The target is an Immunity 52 family protein from Burkholderia.

Target sequence: MVAVFGSALAEVSVDEYAVKQVFDDKPGLGWMLYLPKILTPQQTPEARVLIPVPEKGKQTGTIIVSVTDAPFSVDNPEHVAIANRIESRLVDQDLLPAYVDI

Starting binder sequence: MILKIYIKKGNKIIRITIILKKFSKEDLKKLKSILSIFLKYIYKYDFDVYKNDDDVEIDIDIYGSPNSDILYNYIYYILIKVLKIFKKKKKKN

Modelled complex:
């Protein structure tokens, strides 16, 4: 089987977030999530930062950063709530693929 | 390719666990190269690789107490380097 690059996903989180994410069959946001999609702040208003990838030149993907006040922690309910809202926002717009589709 | 990075802050150790799924041997080789360069800048660390036929787990224990900004920069570096290398389209193999 021949694979073509361009369909990558990256999650950055902590162990305990998996049981708190909104959708069990899809990637969780946690602290950061990379999607190979161009996202705007209007699509993810709860995100603290959107980093275009590459940061200069023609964008092919986006890193979504949930919080920036501290490293993501499940002991901070505001962190969990922000991550959950972003996940729901992405699913509502059909922007978050299920693992089986990646 | 699916990349999962888990962070666990301990006493004076930060563990970064990297799980790579649905990857080629070339993807793994590139990831190891990026991590090798990253680790040259880390004063003291342990590095372990665990693999099965389908998945690879890499555990990095960084000794010391990097503050939140330094930790963010470590993760950002790894993400950007991995994503920059792997997202270019290639000619048909």
């Amino acid at each position: 089987m021949v694979a073509v690059f361009g369909s990558a996903l990256a999650e950055v989180s902590v162990d305990e977030y998996a049981v708190k994410q909104v959708f069990d069959d899809k990637p969780g946001l946690g602290w950061m999530l990379y999607l190979p999609k161009i996202l705007t702040p209007q699509q993810t208003p709860e995100a603290r930062v959107l980093i275009p990838v590459p940061e200069k030149g023609k964008q092919t993907g986006t890193i979504i950063v949930s919080v920036t006040d501290a490293p993501f922690s499940v002991d901070n309910p505001e962190h969990v709530a922000i991550a959950n809202r972003i996940e729901s926002r992405l699913v509502d717009q059909d922007l978050l693929p299920a693992y089986v589709d990646i | 390719m699916i990349l999962k990075i888990y962070i666990k802050k301990g006493n004076k150790i930060i563990r970064i666990t990297i799980i790579l799924k649905k990857f080629s041997k070339e993807d793994l080789k590139k990831l190891k190269s990026i991590l090798s360069i990253f680790l040259k800048y880390i004063y003291k660390y342990d590095f372990d690789v665990y693999k099965n036929d389908d998945d690879v787990e890499i555990d990095i224990d960084i000794y010391g107490s990097p503050n939140s900004d330094i930790l963010y920069n470590y993760i950002y570096y790894i993400l950007i380097k991995v994503l920059k290398i792997f997202k270019k389209k290639k000619k048909k193999n």

All structures and binding effects described here were computed, and none should be taken as an experimental result.

## Design 1: positions 30 and 83

Mutating binder Lys30 to Trp and Leu83 to Ile left the ranking about the same, so the starting design remained the parent. Position 30, in the first helix, made no steady target contact either way. In the second helix, Ile83 packed against target Tyr34 and Ile63 as leucine had, suggesting that this patch accepted either aliphatic shape.

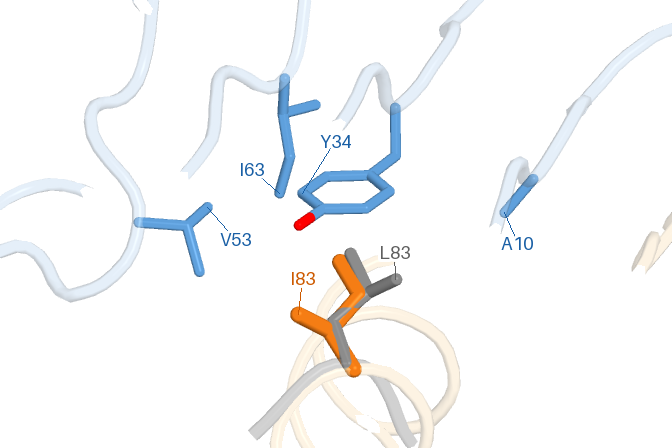
Leu83 to Ile near target Tyr34 and Ile63, with the old side chain gray, the new one orange and target residues blue. In every panel, a dashed line is a polar contact in that particular model; the description keeps to bonds found in a majority of the models.

## Design 2: positions 3, 22, 76 and 90

With Leu3 to Glu, Lys22 to Asn, Tyr76 to Trp and Lys90 to Asp, the binder was predicted to bind far more weakly. It could not be placed with confidence. In the parent, Leu3 in the first strand lay against target Ala10, Lys22 hydrogen-bonded to the backbone of target Tyr99 and Ile102, and Tyr76 touched target Ile51 while hydrogen-bonding to Glu55. Disrupting any of these could have contributed.

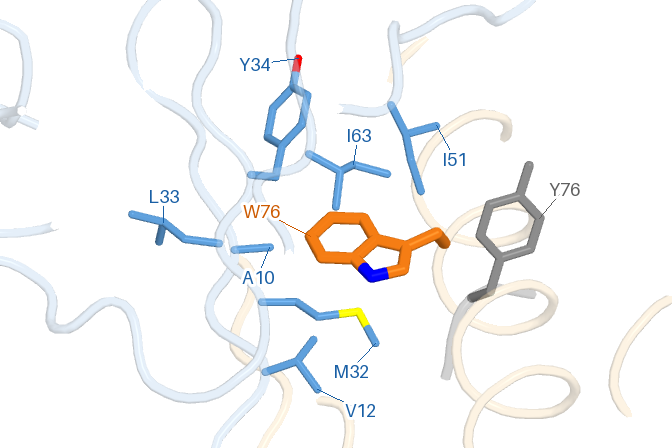
Tyr76 to Trp, with target Met32, Ile51 and Ile63.

## Design 3: positions 27, 30, 75 and 79

Asp27 to Leu, Lys30 to Met, Ile75 to Gln and Leu79 to Phe ranked about level with the parent. The pose, however, was different. Second-helix positions 75 and 79 lost their hydrophobic contacts with target Val12, Met32 and Ile63, while binder Met30 met target Tyr34. The tie therefore said little about the original interface.

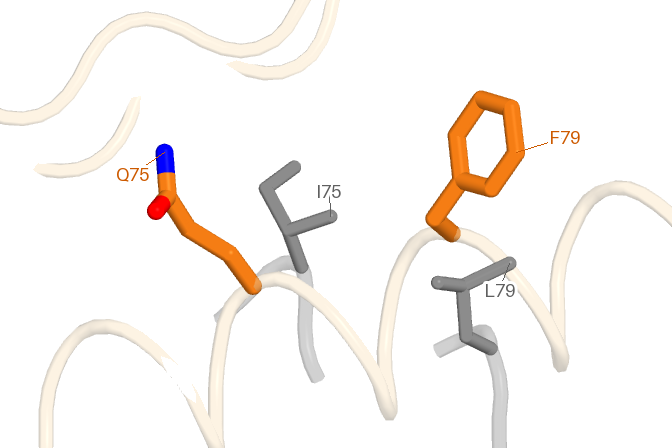
Leu79 to Phe and Ile75 to Gln, with the old binder laid onto the new pose and no target residue close enough to draw.

## Design 4: positions 6, 30, 83 and 87

Tyr6 to Thr, Lys30 to Met, Leu83 to Met and Lys87 to Tyr left the modelled interaction essentially unchanged. Thr6 touched target Val14 and Asp15 instead of Ser13 and Val14, and Met83 kept target Tyr34 while trading Ile63 for Ala10. Tyr87 rested on target Thr60 without lysine's hydrogen bonds to that residue and the Val53 backbone, so those bonds appeared dispensable.

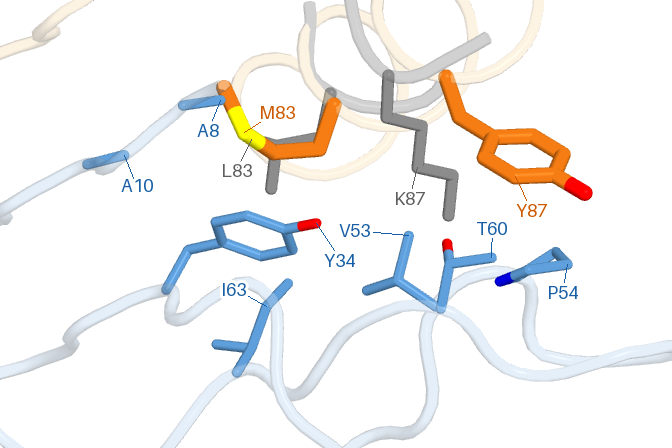
Leu83 to Met and Lys87 to Tyr, with target Ala10, Tyr34, Val53 and Thr60.

## Design 5: positions 75, 79, 88 and 93

The combination of Ile75 to Val, Leu79 to Phe, Lys88 to Asp and Asn93 to Val ranked far worse. The contacts did not readily explain this. Val75 added target Trp31 and Phe79 spread onto target Ala10, Glu11 and Met32, although binder Ile7 lost Trp31. Positions 88 and 93 stayed clear of the target. Touching more residues evidently did not guarantee a better fit.

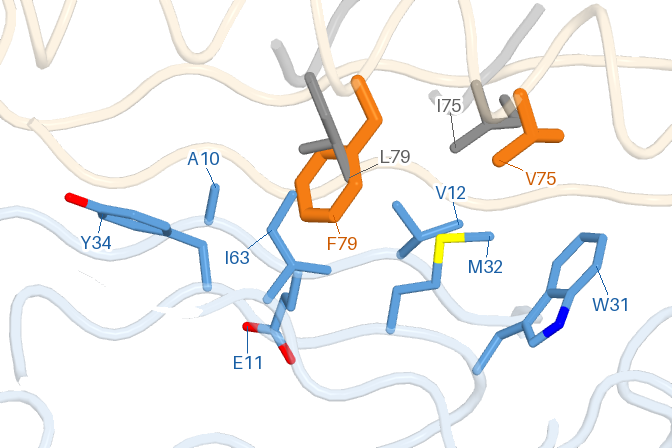
Leu79 to Phe and Ile75 to Val, with target Ala10, Val12, Trp31 and Met32.

## Design 6: positions 88 and 89

Lys88 to Met and Lys89 to Arg made no appreciable difference to predicted binding. Both sat near the binder's C-terminus, where only Lys89 had grazed the target, at Phe5. Neither replacement made steady contact.

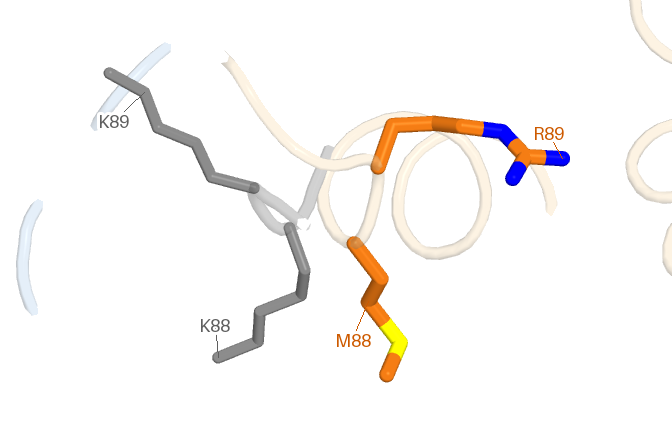
Lys89 to Arg and Lys88 to Met, with the old binder laid onto the new pose and no target residue within drawing range.

## Design 7: positions 3 and 5

After Leu3 to Val and Ile5 to Phe, the modelled interface was about as good as before. Val3 no longer reached target Ala10, while Phe5 still covered target Val12. Both kept their backbone hydrogen bonds to the target strand at Leu9, Glu11 and Ser13. Strand pairing uses main-chain atoms, which probably explained the tolerance.

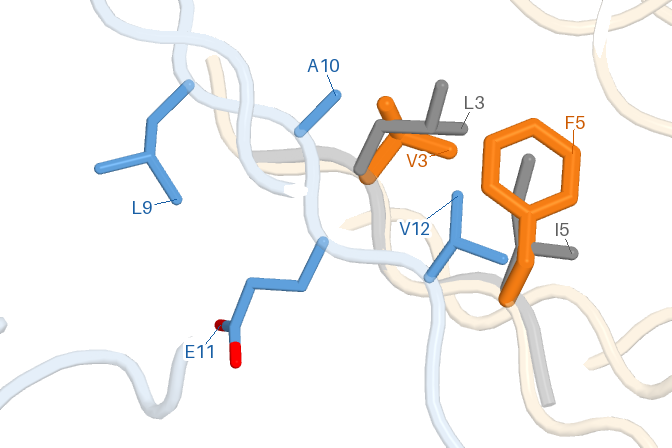
Ile5 to Phe and Leu3 to Val beside target Leu9 through Val12.

## Design 8: positions 4, 30, 71 and 83

A design carrying Lys4 to Glu, Lys30 to Ile, Leu71 to Ile and Leu83 to Phe was expected to be a much weaker binder. No reliable pose emerged. Lys4 had lain against target Glu11 and hydrogen-bonded to Tyr99, so glutamate there may have been repelled. Leu71's fit against target Trp31 and Pro71, and Leu83's against Tyr34 and Ile63, could also have suffered.

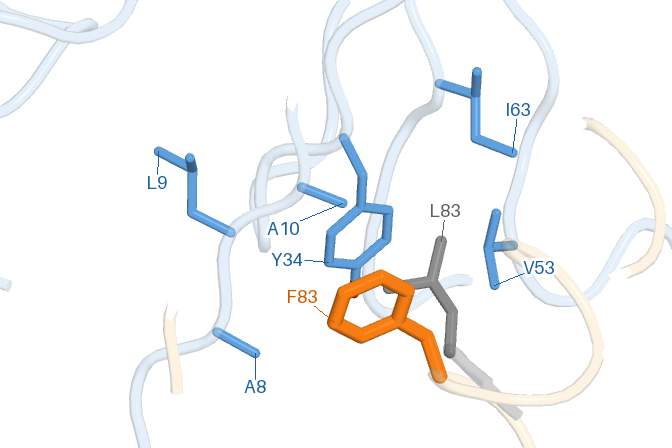
Leu83 to Phe, with target Ala10, Tyr34 and Ile63.

## Design 9: positions 79 and 87

With Leu79 to Ile and Lys87 to Tyr, the modelled interface improved, and this design became the parent. Ile79 kept target Val12 and exchanged Ile63 for Ala10, while Tyr87 lay on target Ala8, away from lysine's old partners. Binder Tyr72, Tyr76 and Ile80 gained target Val65, Ile63 and Val53, respectively, although Lys4 lost its hydrogen bond. The helix seemed better seated on this hydrophobic surface. Tyr87 had also appeared in the neutral design 4, so the gain may have needed Ile79 or the pair.

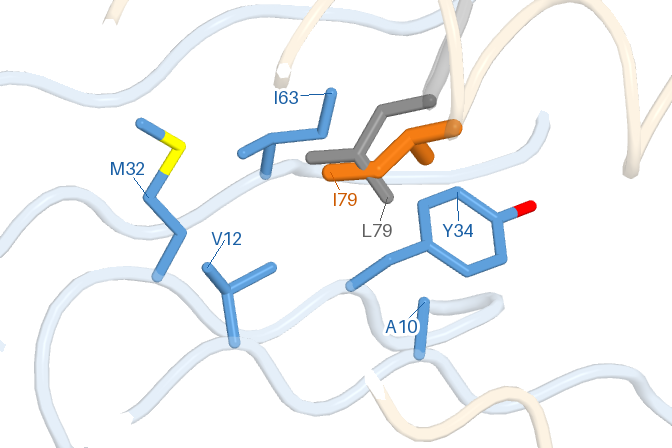
Leu79 to Ile, with target Ala10, Val12 and Ile63.

## Design 10: positions 2, 6, 20 and 87

Ile2 to Lys, Tyr6 to Glu, Leu20 to Phe and Tyr87 to Lys weakened the modelled interaction. Lys2 still touched target Ile102, and Phe20 stayed out of the interface. Glu6 replaced packing on target Val14 with a negative charge near Asp15, and Lys87 gave up target Ala8 and merely brushed Thr60. Repulsion and lost packing were both plausible causes.

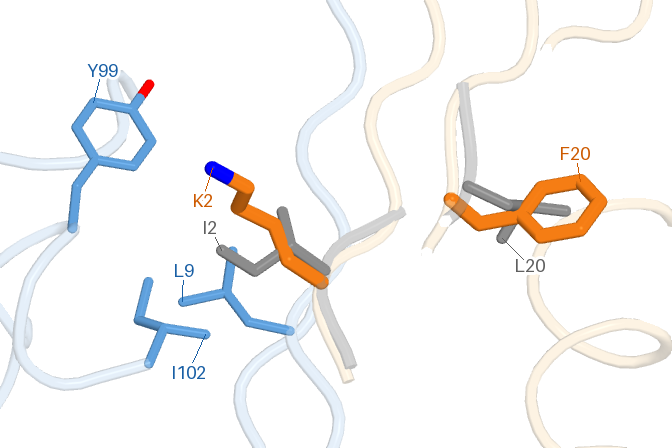
Ile2 to Lys and Leu20 to Phe, with target Leu9, Tyr99 and Ile102.

## Design 11: positions 7 and 87

The binder with Ile7 to Pro and Tyr87 to Arg was predicted to bind more weakly. Proline has no amide hydrogen to donate, and position 7 lost its backbone bond to target Ser13 along with its contact with Trp31. Arg87 left target Ala8. The pose shifted, and binder Met1 and Leu3 unpaired from target Leu9. A new salt bridge from binder Lys12 to target Asp15 apparently did not compensate.

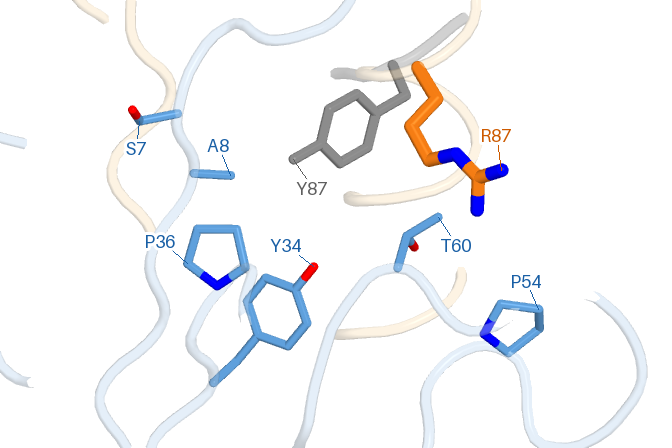
Tyr87 to Arg, with target Ala8, Pro54 and Thr60.

## Design 12: positions 5 and 72

Ile5 to Val together with Tyr72 to Phe ranked worse. Val5 preserved the strand pairing and the contact with target Val12. Phe72 kept target Trp31 but exchanged Met32 and Val65 for Pro71. That repacking may have been costly, though the smaller side chain at position 5 could have mattered too.

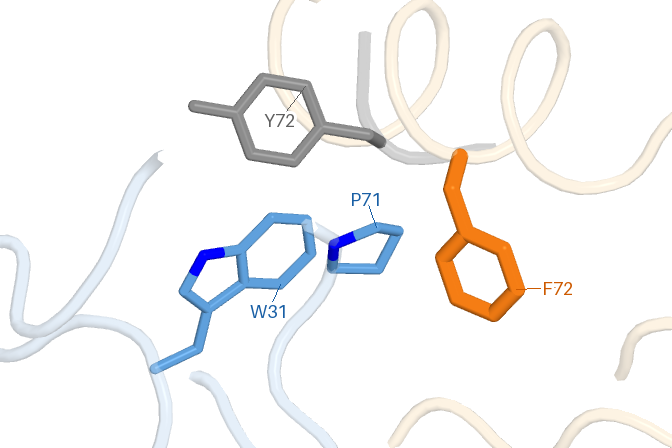
Tyr72 to Phe near target Trp31 and Pro71, with the old binder laid onto the new pose.

## Design 13: positions 2 and 76

On mutating Ile2 to Glu and Tyr76 to Phe, the modelled interface deteriorated sharply. Glu2 lost target Ile102 and put a like charge near Glu11. Phe76, lacking the hydroxyl that had bonded to target Glu55, moved from Ile51 and Ile63 to Trp31, Met32 and Val65 as the pose shifted. That bond may have helped locate the helix, but the added charge confounded the comparison.

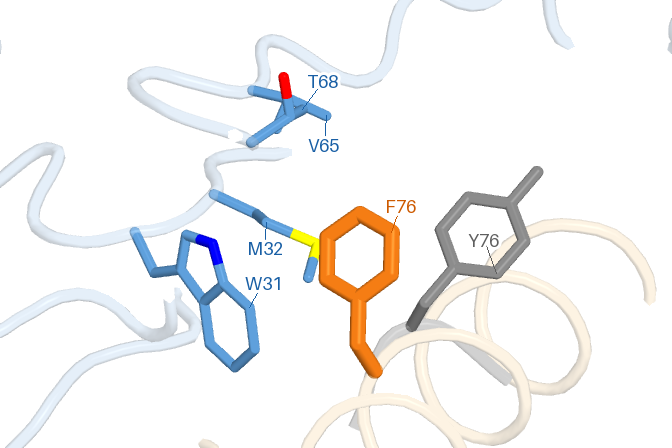
Tyr76 to Phe near target Trp31, Met32 and Val65, with the old binder laid onto the new pose.

## Design 14: positions 71, 76, 80 and 90

Leu71 to Val, Tyr76 to Trp, Ile80 to Leu and Lys90 to Phe made the modelled interaction much weaker. The pose shifted, and Val71 lost target Trp31 and Pro71. Trp76 settled on the same target residues as Phe76 had, Leu80 moved from target Val53 to Met32, and Phe90 from target Phe5 to Ala8. Even a larger aromatic at 76 did not reproduce tyrosine's contacts in this combination.

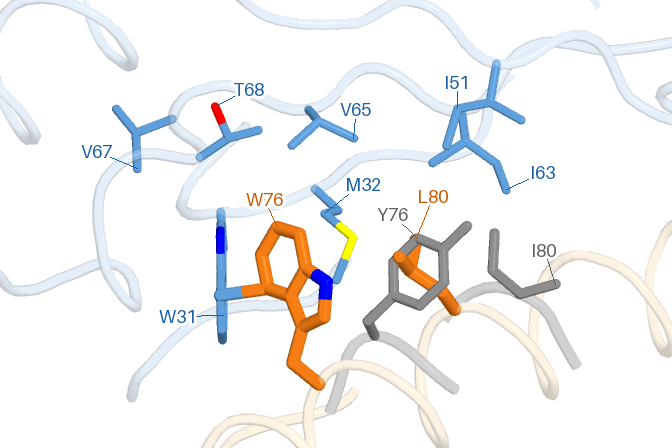
Tyr76 to Trp and Ile80 to Leu near target Trp31, Met32 and Val65, with the old binder laid onto the new pose.

## Design 15: positions 2, 4, 72 and 89

Ile2 to Leu, Lys4 to Arg, Tyr72 to Ile and Lys89 to Ile gave what was expected to be a weaker binder. Leu2 added target Leu9 and Tyr99, and Arg4 formed a salt bridge with target Glu11. But the pose shifted, Ile72 traded target Trp31, Met32 and Val65 for Pro71, and binder Leu71 lost its packing. Losses along the helix seemed to outweigh gains along the strand.

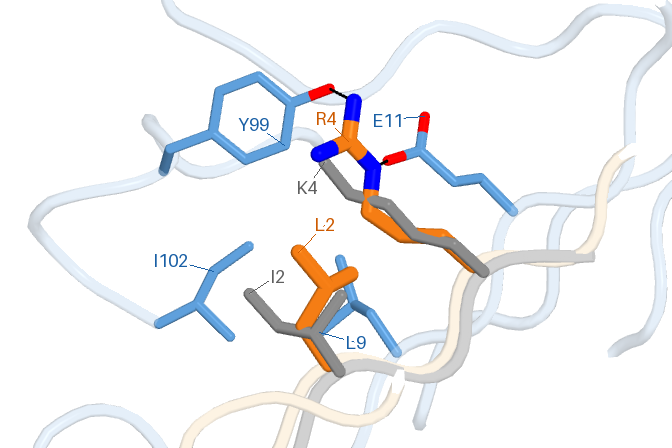
Ile2 to Leu and Lys4 to Arg, with target Leu9, Glu11, Tyr99 and Ile102.

## Design 16: positions 6 and 76

Predicted binding became far weaker with Tyr6 to Gln and Tyr76 to Asn. Gln6 only skimmed target Ser13 through Asp15. Asn76 touched target Trp31 in another shifted pose, without tyrosine's contacts to Ile51, Ile63 and Glu55. Asparagine can hydrogen-bond, but probably lacked the necessary reach and hydrophobic surface.

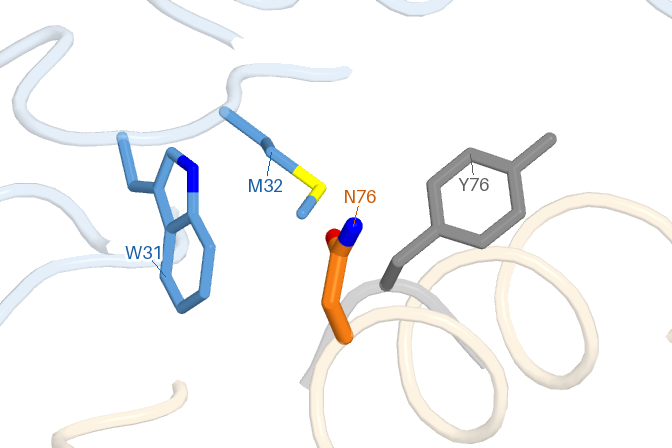
Tyr76 to Asn near target Trp31 and Met32, with the old binder laid onto the new pose.

## Design 17: positions 3, 9, 68 and 75

With Leu3 to Phe, Lys9 to Ile, Ser68 to Val and Ile75 to Leu, the binder was predicted to bind more tightly, and all four were carried forward. Phe3 kept its strand pairing and covered target Leu9 as well as Ala10. Ile9 reached target Pro71, where lysine had made no steady contact. Val68 added target Trp31 and Ala70 to serine's contact with Pro71, and Leu75 also gained Trp31. Broader hydrophobic burial was the likely benefit, though no single mutation could be credited.

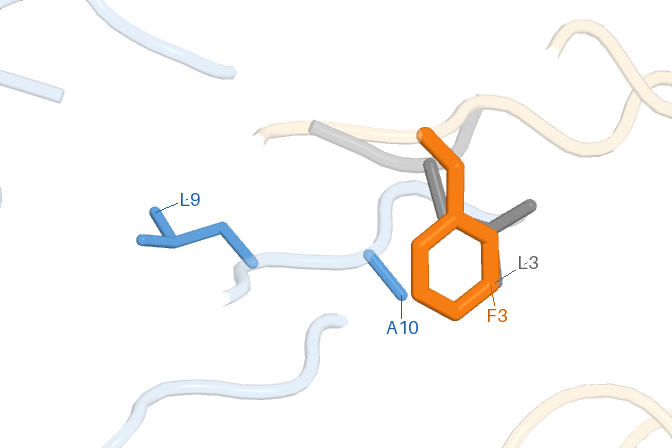
Leu3 to Phe beside target Leu9 and Ala10.

## Design 18: positions 4 and 72

Lys4 to Arg and Tyr72 to Ile ranked about the same as the new parent. Arg4 again formed a salt bridge with target Glu11, while Ile72 kept target Met32 and exchanged Val65 for Trp31 and Thr68. Both mutations had been in design 15, so their effect seemed to depend on the surrounding residues.

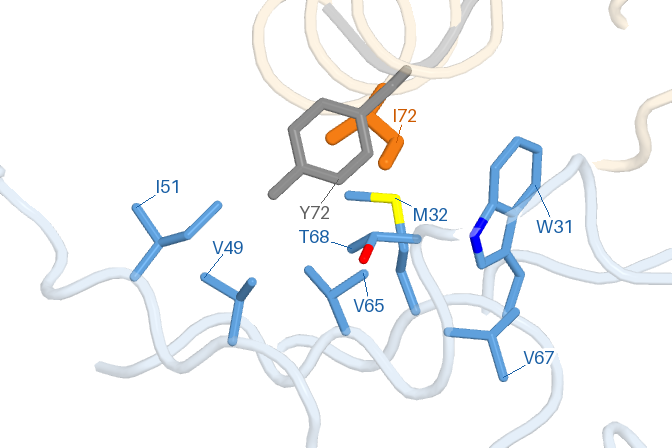
Tyr72 to Ile, with target Trp31, Met32, Val65 and Thr68.

## Design 19: positions 1, 4, 5 and 71

Met1 to Val, Lys4 to Phe, Ile5 to Met and Leu71 to Phe ranked far worse. The binder strand slipped by two residues, so that Met5 paired with target Leu9 and Glu11 instead of Glu11 and Ser13, and Val1 bonded to target Gly6. Phe4 left target Glu11 for Leu9 and Ile102, and Phe71 lost target Trp31. The altered register probably fitted less well, whichever mutation caused it.

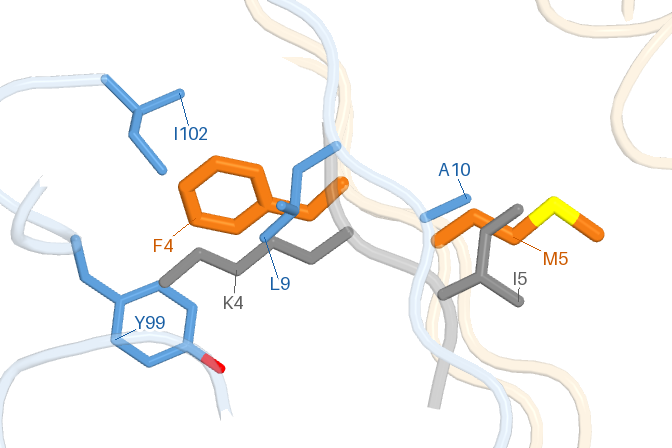
Ile5 to Met and Lys4 to Phe near target Leu9, Ala10 and Ile102, with the old binder laid onto the new pose.

## The resulting binder

Design 17 was the best overall and ranked far better than the start, with a confidently predicted interface. It carried Leu3 to Phe, Lys9 to Ile, Ser68 to Val, Ile75 to Leu, Leu79 to Ile and Lys87 to Tyr.

Final sequence: MIFKIYIKIGNKIIRITIILKKFSKEDLKKLKSILSIFLKYIYKYDFDVYKNDDDVEIDIDIYGSPNVDILYNYLYYIIIKVLKIFYKKKKKN

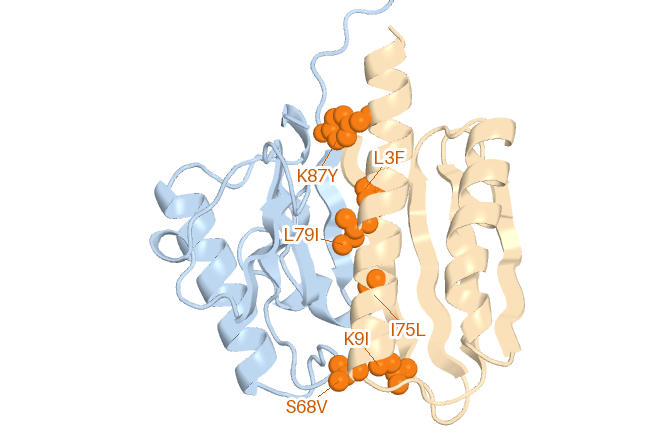
The final complex, with the target pale blue, the binder pale orange and side chains that differ from the start as orange spheres.

The predictions favored a binder strand paired in register with target Ser7 through Ser13, using the backbone of binder positions 1, 3, 5 and 7. Hydrophobic side chains suited binder positions 2, 3, 5 and 9, and lysine or arginine suited position 4, beside target Glu11.

On the second helix, they favored aliphatic residues at binder positions 68, 71 and 75 around target Trp31, and at 79, 80 and 83 over target Val12, Val53 and Tyr34. Position 72 could be tyrosine or, in the final setting, isoleucine. Tyrosine was preferred at 76, where it combined packing on target Ile51 and Ile63 with a hydrogen bond to Glu55, and at 87, where it finally bonded to the target Ala8 backbone.

The predictions argued against proline in the pairing strand and acidic residues near target Glu11 or Asp15. Every design that replaced binder Leu71 or Tyr76 also ranked far worse, although each carried other mutations as well.